Nanobody design against the HCP-like protein of Diversispora epigaea

The target was the HCP-like protein from Diversispora epigaea, possibly a single domain of it.

Target sequence: MCYEDGIGTIKDEEKAFQWYLKSAEGGYSNAQFNLAVCYDNGIGTIKDEEKTFQWYLKSAEGGDIKGQCNLAICYDNGIGTIKDEEKAFQWYLKSAEGGILKDNTILPYVMIMGLEP

Starting nanobody, numbered sequentially along the chain: QVQLQESGGGLVQAGGSLRLSCAASGSKYSIIFAGWYRQAPGKQRELVAAISKNGRIYYANSVKGRFTISRDNAANTVYLQMNSLKPEDTAVYYCNVLEYKQRNYVDMYWGQGTQVTVSS

Co-folded model of the target and the binder:
């Protein structure tokens, strides 16, 4: 992501939000993850913890590893849900298992590690 | 980028002990979850032990009472103390950590593995 001046950055955020919203409603788990990020940080939208949790949940159930990690964080800290450290721990474990299925490489999943290109 | 340095593996007689370490260098942020997995030849990978930032700990039934996971947050290091080792503990042991950069941005890292061999 390349930032310049604030006005250009704000318009880019609104475009990114609309794109993620369309894609997430289409069922793409990586877009669902990014939409949750938008709600959690107020990127192109007003912050909304309940929607943050809901979209991380959809992303995680769709198999997105970053969604699974961040759903665990939601349970760990009570973001948009009642705090539940056991569920948090189970979702951390599930995300780690997804990473190990790419064995024989130390996988920085590009989507997760990248949040980097 | 975070790099994981695993150490402490090796050859040991049954009944002996080893201490594995997993040091996370290059980390600018908090490690919120760490775990040790192992894979023996011809077997599926299995979770051995895991620890969260909040102190929640899990042990596989096969190692409970013999292994202790711990962490040193100041050193970004996770340890696995392995006592009363058995030949069936022979495996490559892998460290896994999750680094929390900021809300919504978590990076996952795996070590390259360290061999533990327990002789009869």
């Amino acid at each position: 992501m390349c930032y310049e001046d604030g006005i250009g950055t704000i318009k880019d955020e609104e475009k990114a939000f609309q794109w993620y919203l369309k894609s997430a409603e289409g069922g793409y788990s990586n877009a669902q993850f990014n939409l949750a990020v938008c709600y959690d940080n107020g990127i192109g939208t007003i912050k909304d913890e309940e929607k943050t949790f809901q979209w991380y949940l959809k992303s995680a159930e769709g198999g997105d590893i970053k969604g699974q990690c961040n759903l665990a964080i939601c349970y760990d800290n009570g973001i948009g849900t009642i705090k539940d450290e056991e569920k948090a721990f189970q979702w951390y474990l599930k995300s780690a298992e997804g990473g190990i299925l790419k064995d024989n490489t130390i996988l920085p999943y590009v989507m997760i590690m990248g949040l980097e290109p | 980028q975070v790099q994981l340095q695993e150490s402490g593996g090796g050859l040991v007689q049954a009944g002996g002990s080893l201490r594995l370490s997993c040091a996370a260098s290059g980390s600018k942020y908090s490690i919120i979850f760490a775990g040790w997995y192992r894979q023996a030849p011809g077997k599926q990978r299995e979770l051995v032990a895991a620890i969260s930032k909040n102190g929640r700990i899990y042990y596989a039934n096969s190692v409970k009472g013999r292994f202790t996971i711990s962490r040193d947050n100041a050193a970004n290091t996770v340890y696995l103390q392995m006592n009363s080792l058995k030949p069936e503990d022979t495996a490559v042991y892998y460290c896994n950590v999750l680094e929390y950069k900021q809300r919504n941005y978590v990076d996952m890292y795996w070590g390259q593995g360290t061999q533990v061999t327990v002789s009869s």

All structures and outcomes below are predictions from a structural model, and none was checked by experiment.

Step 1. A50E and V106M were predicted to weaken binding greatly. In the starting binder, A50 in CDR2 had rested against target F89, and V106 in CDR3 against target C69 and I73. The variant could not be placed reliably on the target. A charge beside an aromatic ring or a longer side chain in a snug site could have been responsible. The starting design remained the current lead.

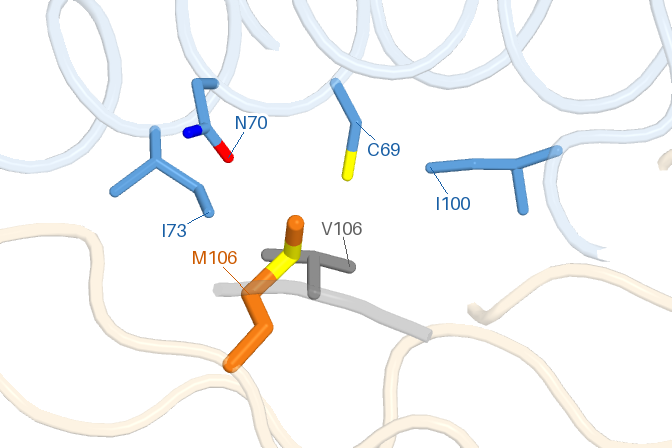
V106M near target C69, N70, I73 and I100, with the old side chain gray, the new one orange and target residues blue. Here and below, any dashes link polar atoms that lie close in one sampled model; the text counts only contacts that most of the models share.

Step 2. With F33L, N104Y, D107E and M108Q, predicted binding was improved. L33 in CDR1 kept the contacts with target F89, Y92 and L93. In CDR3, Y104 gave up asparagine's hydrogen bonds to target D40, Y56 and N70, lying against those residues and reaching I73 and I79. Q108 replaced methionine's packing with hydrogen bonds to the target backbone at A96 and I100, while E107 only grazed target K102. The binder shifted, and its K53 gained a salt bridge to target D76. No single replacement could be credited, and all four entered the current lead.

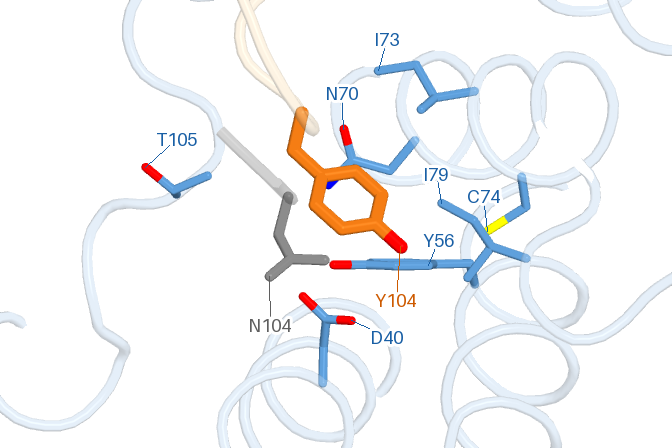
N104Y among target D40, Y56, N70, I73 and I79.

Step 3. Y58L and L98I made the modelled interaction weaker. L58 in CDR2 still touched target F89 and L93. In CDR3, however, L98 had reached target Y92, A96 and I100, whereas I98 met only A96, and the binder moved. Isoleucine branches closer to the backbone and may have filled this hydrophobic site less well. The current lead was kept.

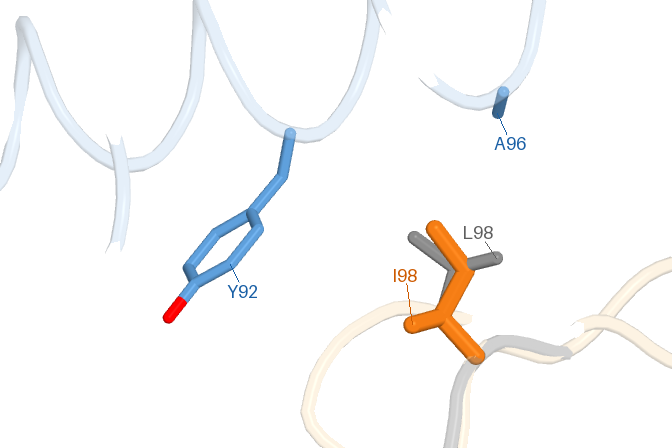
L98I beside target Y92 and A96, with the old binder laid onto the new pose.

Step 4. N54S, R56H, I57L and Y100F left predicted binding essentially unchanged. In CDR2, H56 stayed against target E85, E86 and F89 without arginine's salt bridges to the glutamates. S54 drew back from E85, position 57 remained marginal, and the bridge from binder K53 to target D76 disappeared. F100 in CDR3 met target I73 as tyrosine had. Those salt bridges seemed dispensable, but the variant was not adopted.

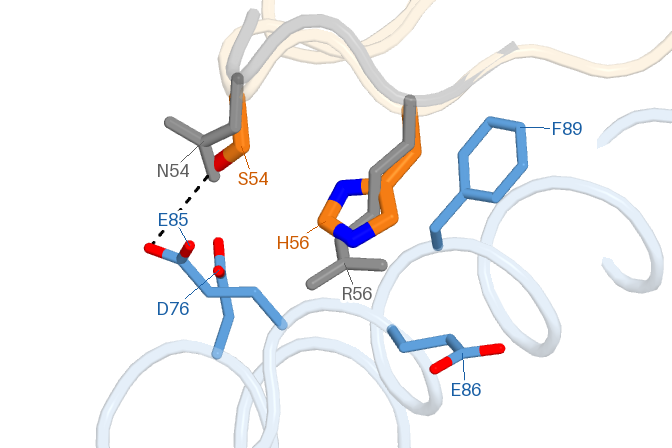
R56H and N54S near target D76, E85, E86 and F89.

Step 5. Predicted affinity held about level after R56K and Y100H. K56 preserved the packing and the salt bridge to target E86, losing the one to E85. H100 left target I73 and only brushed N77, which suggested that position 100 contributed little. The current lead stood.

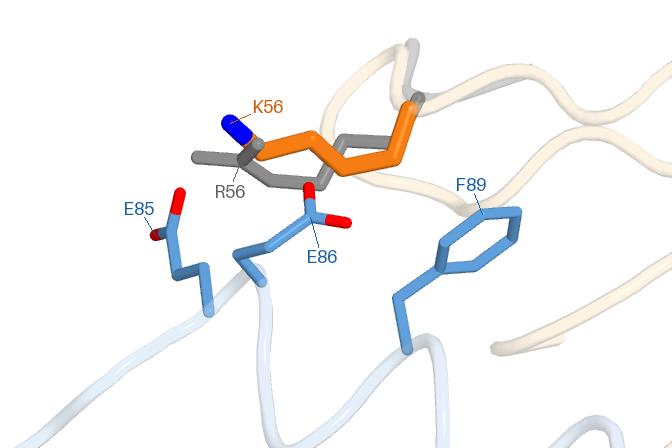
R56K alongside target E85, E86 and F89.

Step 6. S52E, N54D and Y104K reduced predicted binding, and the model found no dependable arrangement for the complex. Binder S52 had sat against target F89 and N54 against E85, so the new acids may have been repelled by the nearby target glutamates. Lysine also put a charge where Y104 had covered target I73 and I79. None was retained.

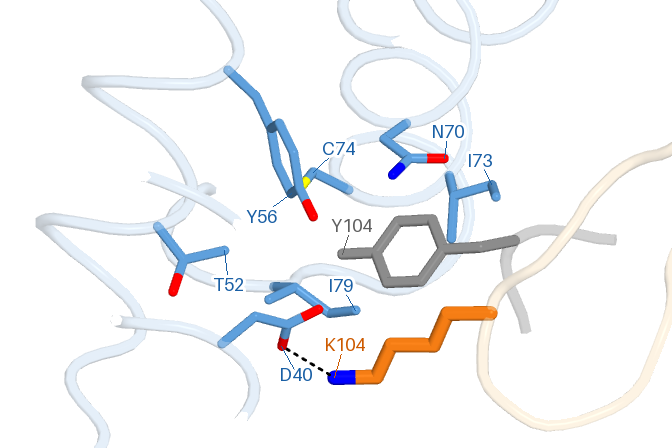
Y104K near target D40, Y56, N70, I73 and I79.

Step 7. The variant with L33T, S52D, N54D and E107Q was predicted to bind far more weakly. Its position on the target was again uncertain. Acids at binder positions 52 and 54 plausibly suited that acidic neighborhood poorly, and threonine offered less hydrophobic surface than L33 had to target F89, Y92 and L93. E107 had made little contact to lose. The variant was dropped.

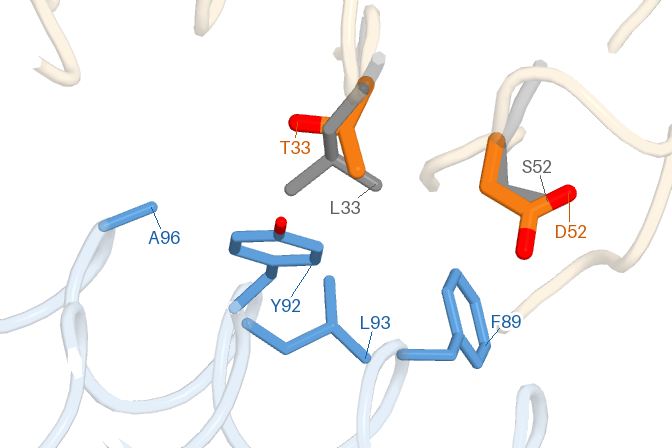
L33T and S52D near target F89, Y92, L93 and A96, with the variant laid onto the earlier design's pose.

Step 8. Predicted affinity fell with N54S, R103V and Q108V. In CDR3, V103 lost arginine's salt bridge to target D40 and found nothing steady in its place. V108 exchanged glutamine's hydrogen bonds for packing and a backbone hydrogen bond with target Y109, and the binder shifted. Because N54S had appeared in the neutral step 4, the CDR3 replacements were the likelier causes. The current lead did not change.

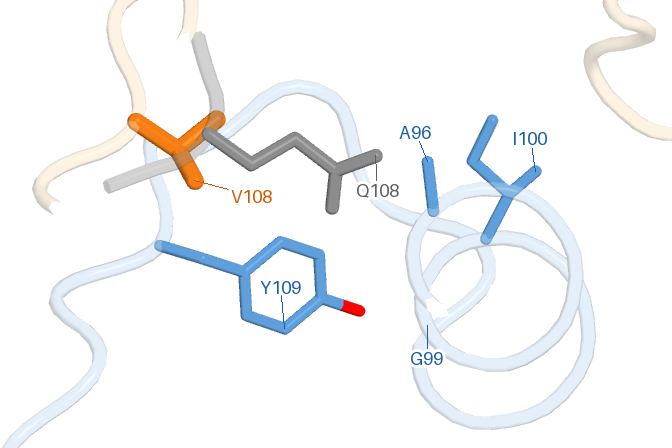
Q108V near target A96, G99, I100 and Y109.

Step 9. R56I and Y105V made no clear difference to predicted binding. I56 lay against target E85, E86 and F89 with no salt bridge, further evidence that this position could do without a charge. Neither residue at CDR3 position 105 held a steady contact. The replacements were not carried forward.

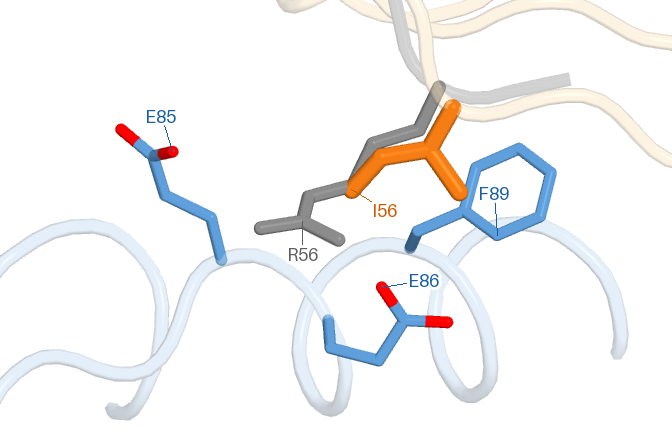
R56I beside target E85, E86 and F89.

Step 10. S52A, K53R, N96Y and R103E were predicted to weaken binding, and no trustworthy placement emerged. E103 put a negative charge where arginine had paired with target D40, a likely source of repulsion. The other replacements could also have mattered: binder S52 had touched target F89, K53 had paired with D76, and N96 in CDR3 had skimmed A96. All were discarded.

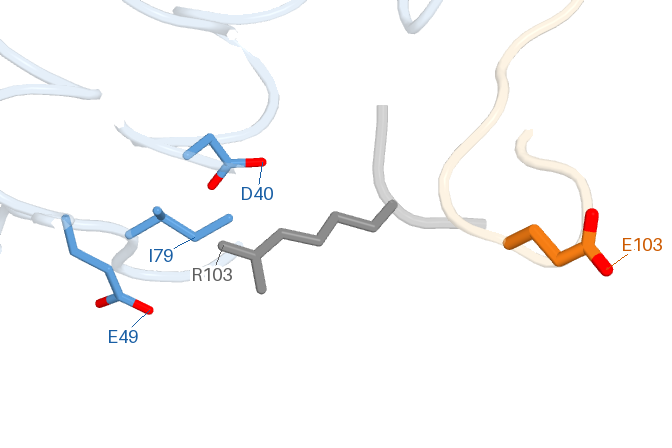
R103E near target D40, E49 and I79, with the variant laid onto the earlier design's pose.

Step 11. The modelled interaction got weaker with L33M, R56S and Y104S. M33 kept leucine's partners, but S56 retained only target F89. S104 formed hydrogen bonds with target D40, N41, Y56 and N70 while losing I73 and I79, and the binder shifted. The hydrogen bonds apparently did not make up for the surface that the small serines left uncovered. The current lead stayed in place.

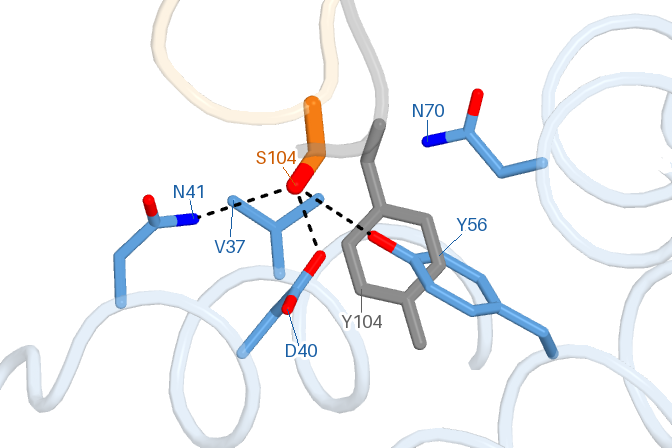
Y104S among target V37, D40, N41, Y56 and N70, with the old binder laid onto the new pose.

Step 12. N54H and Y104M were predicted to strengthen binding. N54 had only leaned against target E85, whereas H54 also hydrogen-bonded to it and to D76, a sensible use of a donor among acids. M104 kept target Y56, N70 and I73, gave up D40 and I79, and added T105, while binder R103 picked up I79. Either replacement could have driven the gain, and both joined the current lead.

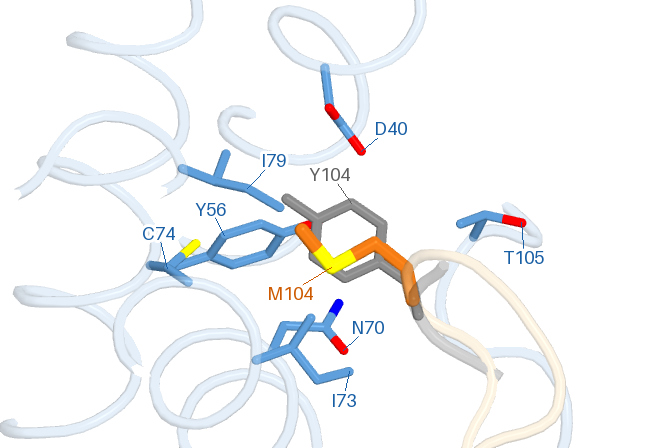
Y104M among target D40, Y56, N70, I73, I79 and T105.

Step 13. Predicted affinity rose with R56Y, Y58E and Q102S. Binder Y56 covered target E85, E86 and F89 without salt bridges, its ring perhaps suiting F89. E58 kept tyrosine's contacts with target F89 and L93, and CDR3 position 102 had no steady partner before or after. Binder L47, in the framework, gained target E97, and A50 gained L93. The contacts did not single out a cause. This variant became the current lead.

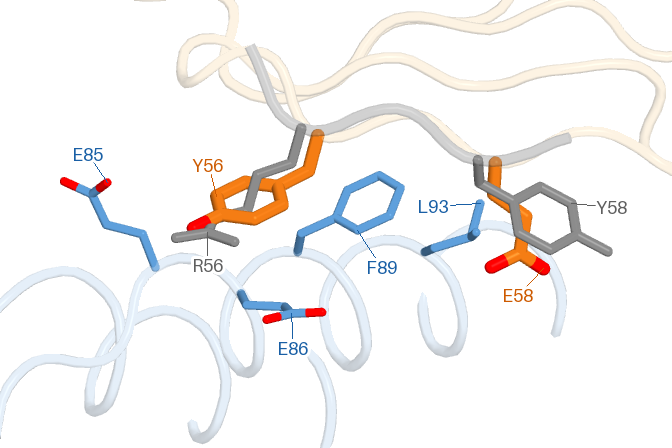
R56Y and Y58E beside target E85, E86, F89 and L93.

Step 14. With I57T, Y105T and V106I, predicted binding was reduced. Binder positions 57 and 105 remained peripheral. I106 added target Y92 to valine's contacts with C69 and I73, but binder R103 lost a salt bridge to target E49, and L47 lost E97. As in step 1, a larger residue at 106 may have crowded the site. The variant was set aside.

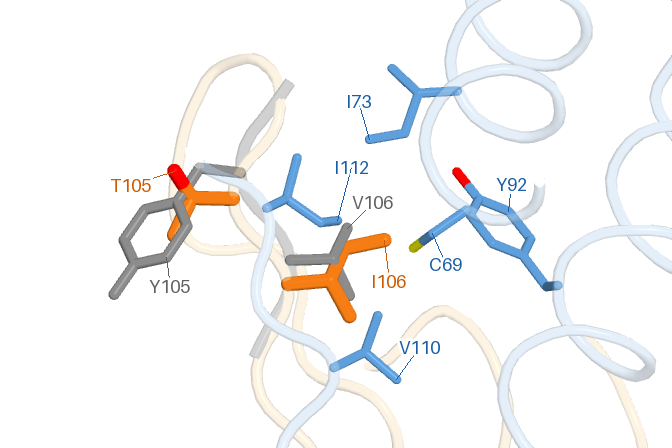
V106I and Y105T near target C69, I73, Y92, V110 and I112.

Step 15. The design carrying I51V and R103L was predicted to bind more weakly. Position 51 in CDR2 scarcely reached target F89 with either residue. L103, by contrast, lost the salt bridges to target D40 and E49 and made no lasting contact, which probably accounted for the decline. The current lead was retained.

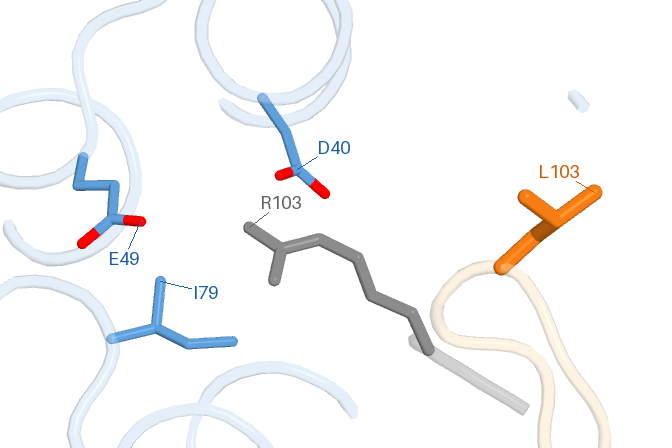
R103L near target D40, E49 and I79.

Step 16. After I32N and M104F, predicted binding was about the same. N32 in CDR1 stayed against target Y92 and added hydrogen bonds to it and to D76. F104 extended methionine's footprint to target D40, T52, C74 and I79. The extra contacts brought no predicted benefit, though they suggested room for another large hydrophobic residue at 104. Neither replacement was kept.

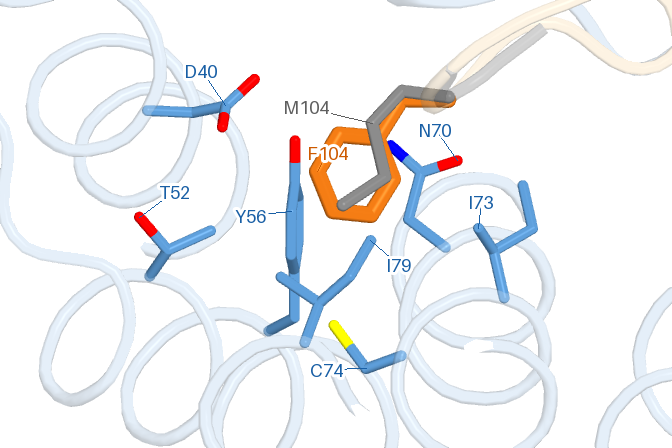
M104F among target D40, T52, Y56, N70, I73, C74 and I79.

Step 17. I32N, Y100Q and Y105T left the modelled interaction much as it was. N32 again hydrogen-bonded to target Y92, Q100 loosened tyrosine's contact with target I73, and T105 stayed at the margin. The binder shifted and lost contacts with target L93 and E97, yet these positions appeared tolerant of polar residues. The current lead stood.

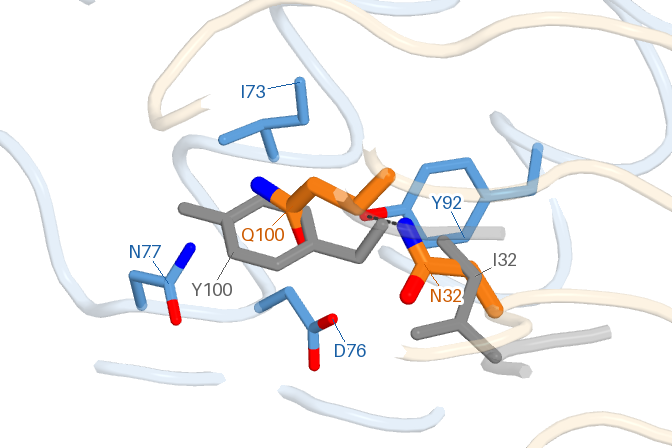
Y100Q and I32N near target I73, D76, N77 and Y92.

Step 18. Predicted affinity fell sharply with E58L, L98V and M104N. L58 still met target F89 and L93, but V98 lost hold of Y92 and A96. N104 traded methionine's packing against target Y56, N70 and I73 for a hydrogen bond to D40, and binder V106 also lost I73. Stripping hydrophobic contact from both CDR3 sites at once probably explained the size of the drop. The variant was discarded.

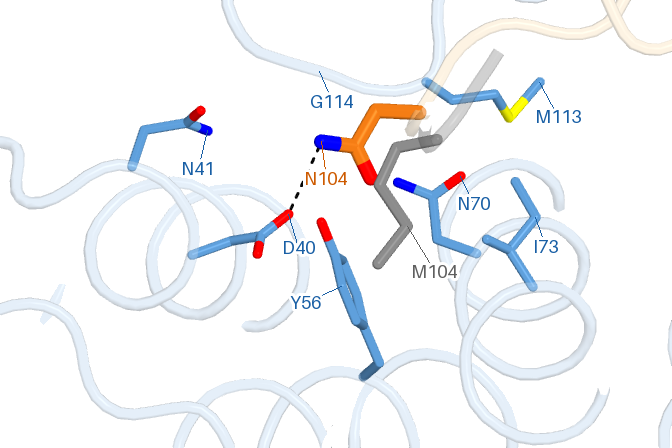
M104N near target D40, N41, Y56, N70 and I73.

Step 19. I32V, E58I and R103L were predicted to weaken binding. V32 kept target Y92, and I58 kept F89 and L93, although the contacts made by binder L47 and A50 slipped away. L103 once more forfeited the salt bridges to target D40 and E49, the most likely cause given step 15. These replacements were not adopted.

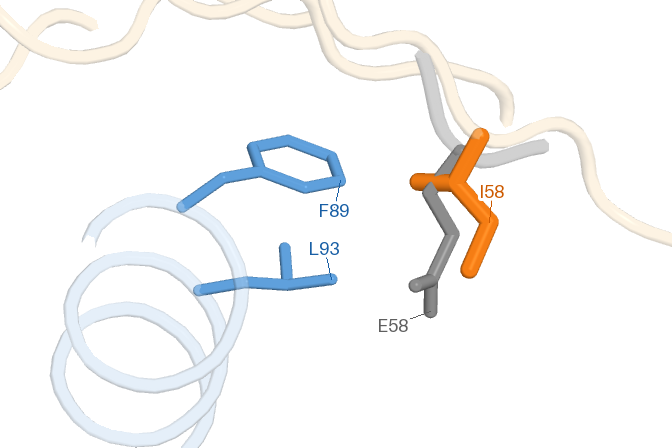
E58I beside target F89 and L93.

The best design came from step 13 and carried F33L, N54H, R56Y, Y58E, Q102S, N104M, D107E and M108Q relative to the start. It was predicted to bind much more tightly than the starting nanobody, with moderate confidence in the modelled interface.

Final sequence: QVQLQESGGGLVQAGGSLRLSCAASGSKYSIILAGWYRQAPGKQRELVAAISKHGYIEYANSVKGRFTISRDNAANTVYLQMNSLKPEDTAVYYCNVLEYKSRMYVEQYWGQGTQVTVSS

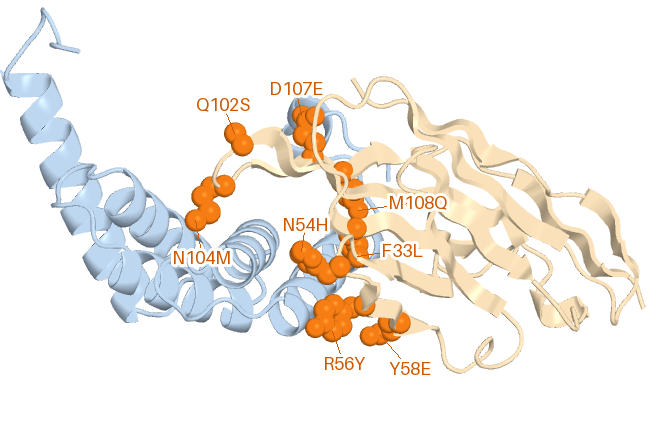
The whole final complex, with the target pale blue, the binder pale orange and side chains that differ from the start shown as orange spheres.

Replacements always came in groups, so the preferences at single positions were inferred. The predictions favored hydrophobic cover along the target's helices: leucine at binder 33 against target F89, Y92 and L93, leucine at 98 against Y92 and A96, and valine at 106 against C69 and I73. At binder 104 they favored a large, uncharged side chain, such as methionine or phenylalanine, over target Y56, N70 and I73.

Among polar contacts, the predictions most consistently favored arginine at binder 103, facing target D40 and E49. The leading designs also had histidine at 54 near target D76 and E85, and glutamine at 108 reaching the target backbone at A96. Binder 56 appeared to need bulk against target E85, E86 and F89 more than charge, while 32, 100 and 105 seemed permissive.

The predictions argued against removing R103, placing isoleucine or valine at 98, enlarging 106, or putting a small polar residue or lysine at 104. Variants with acids at binder 50, 52 or 54 also fared poorly, although glutamate was accepted at 58.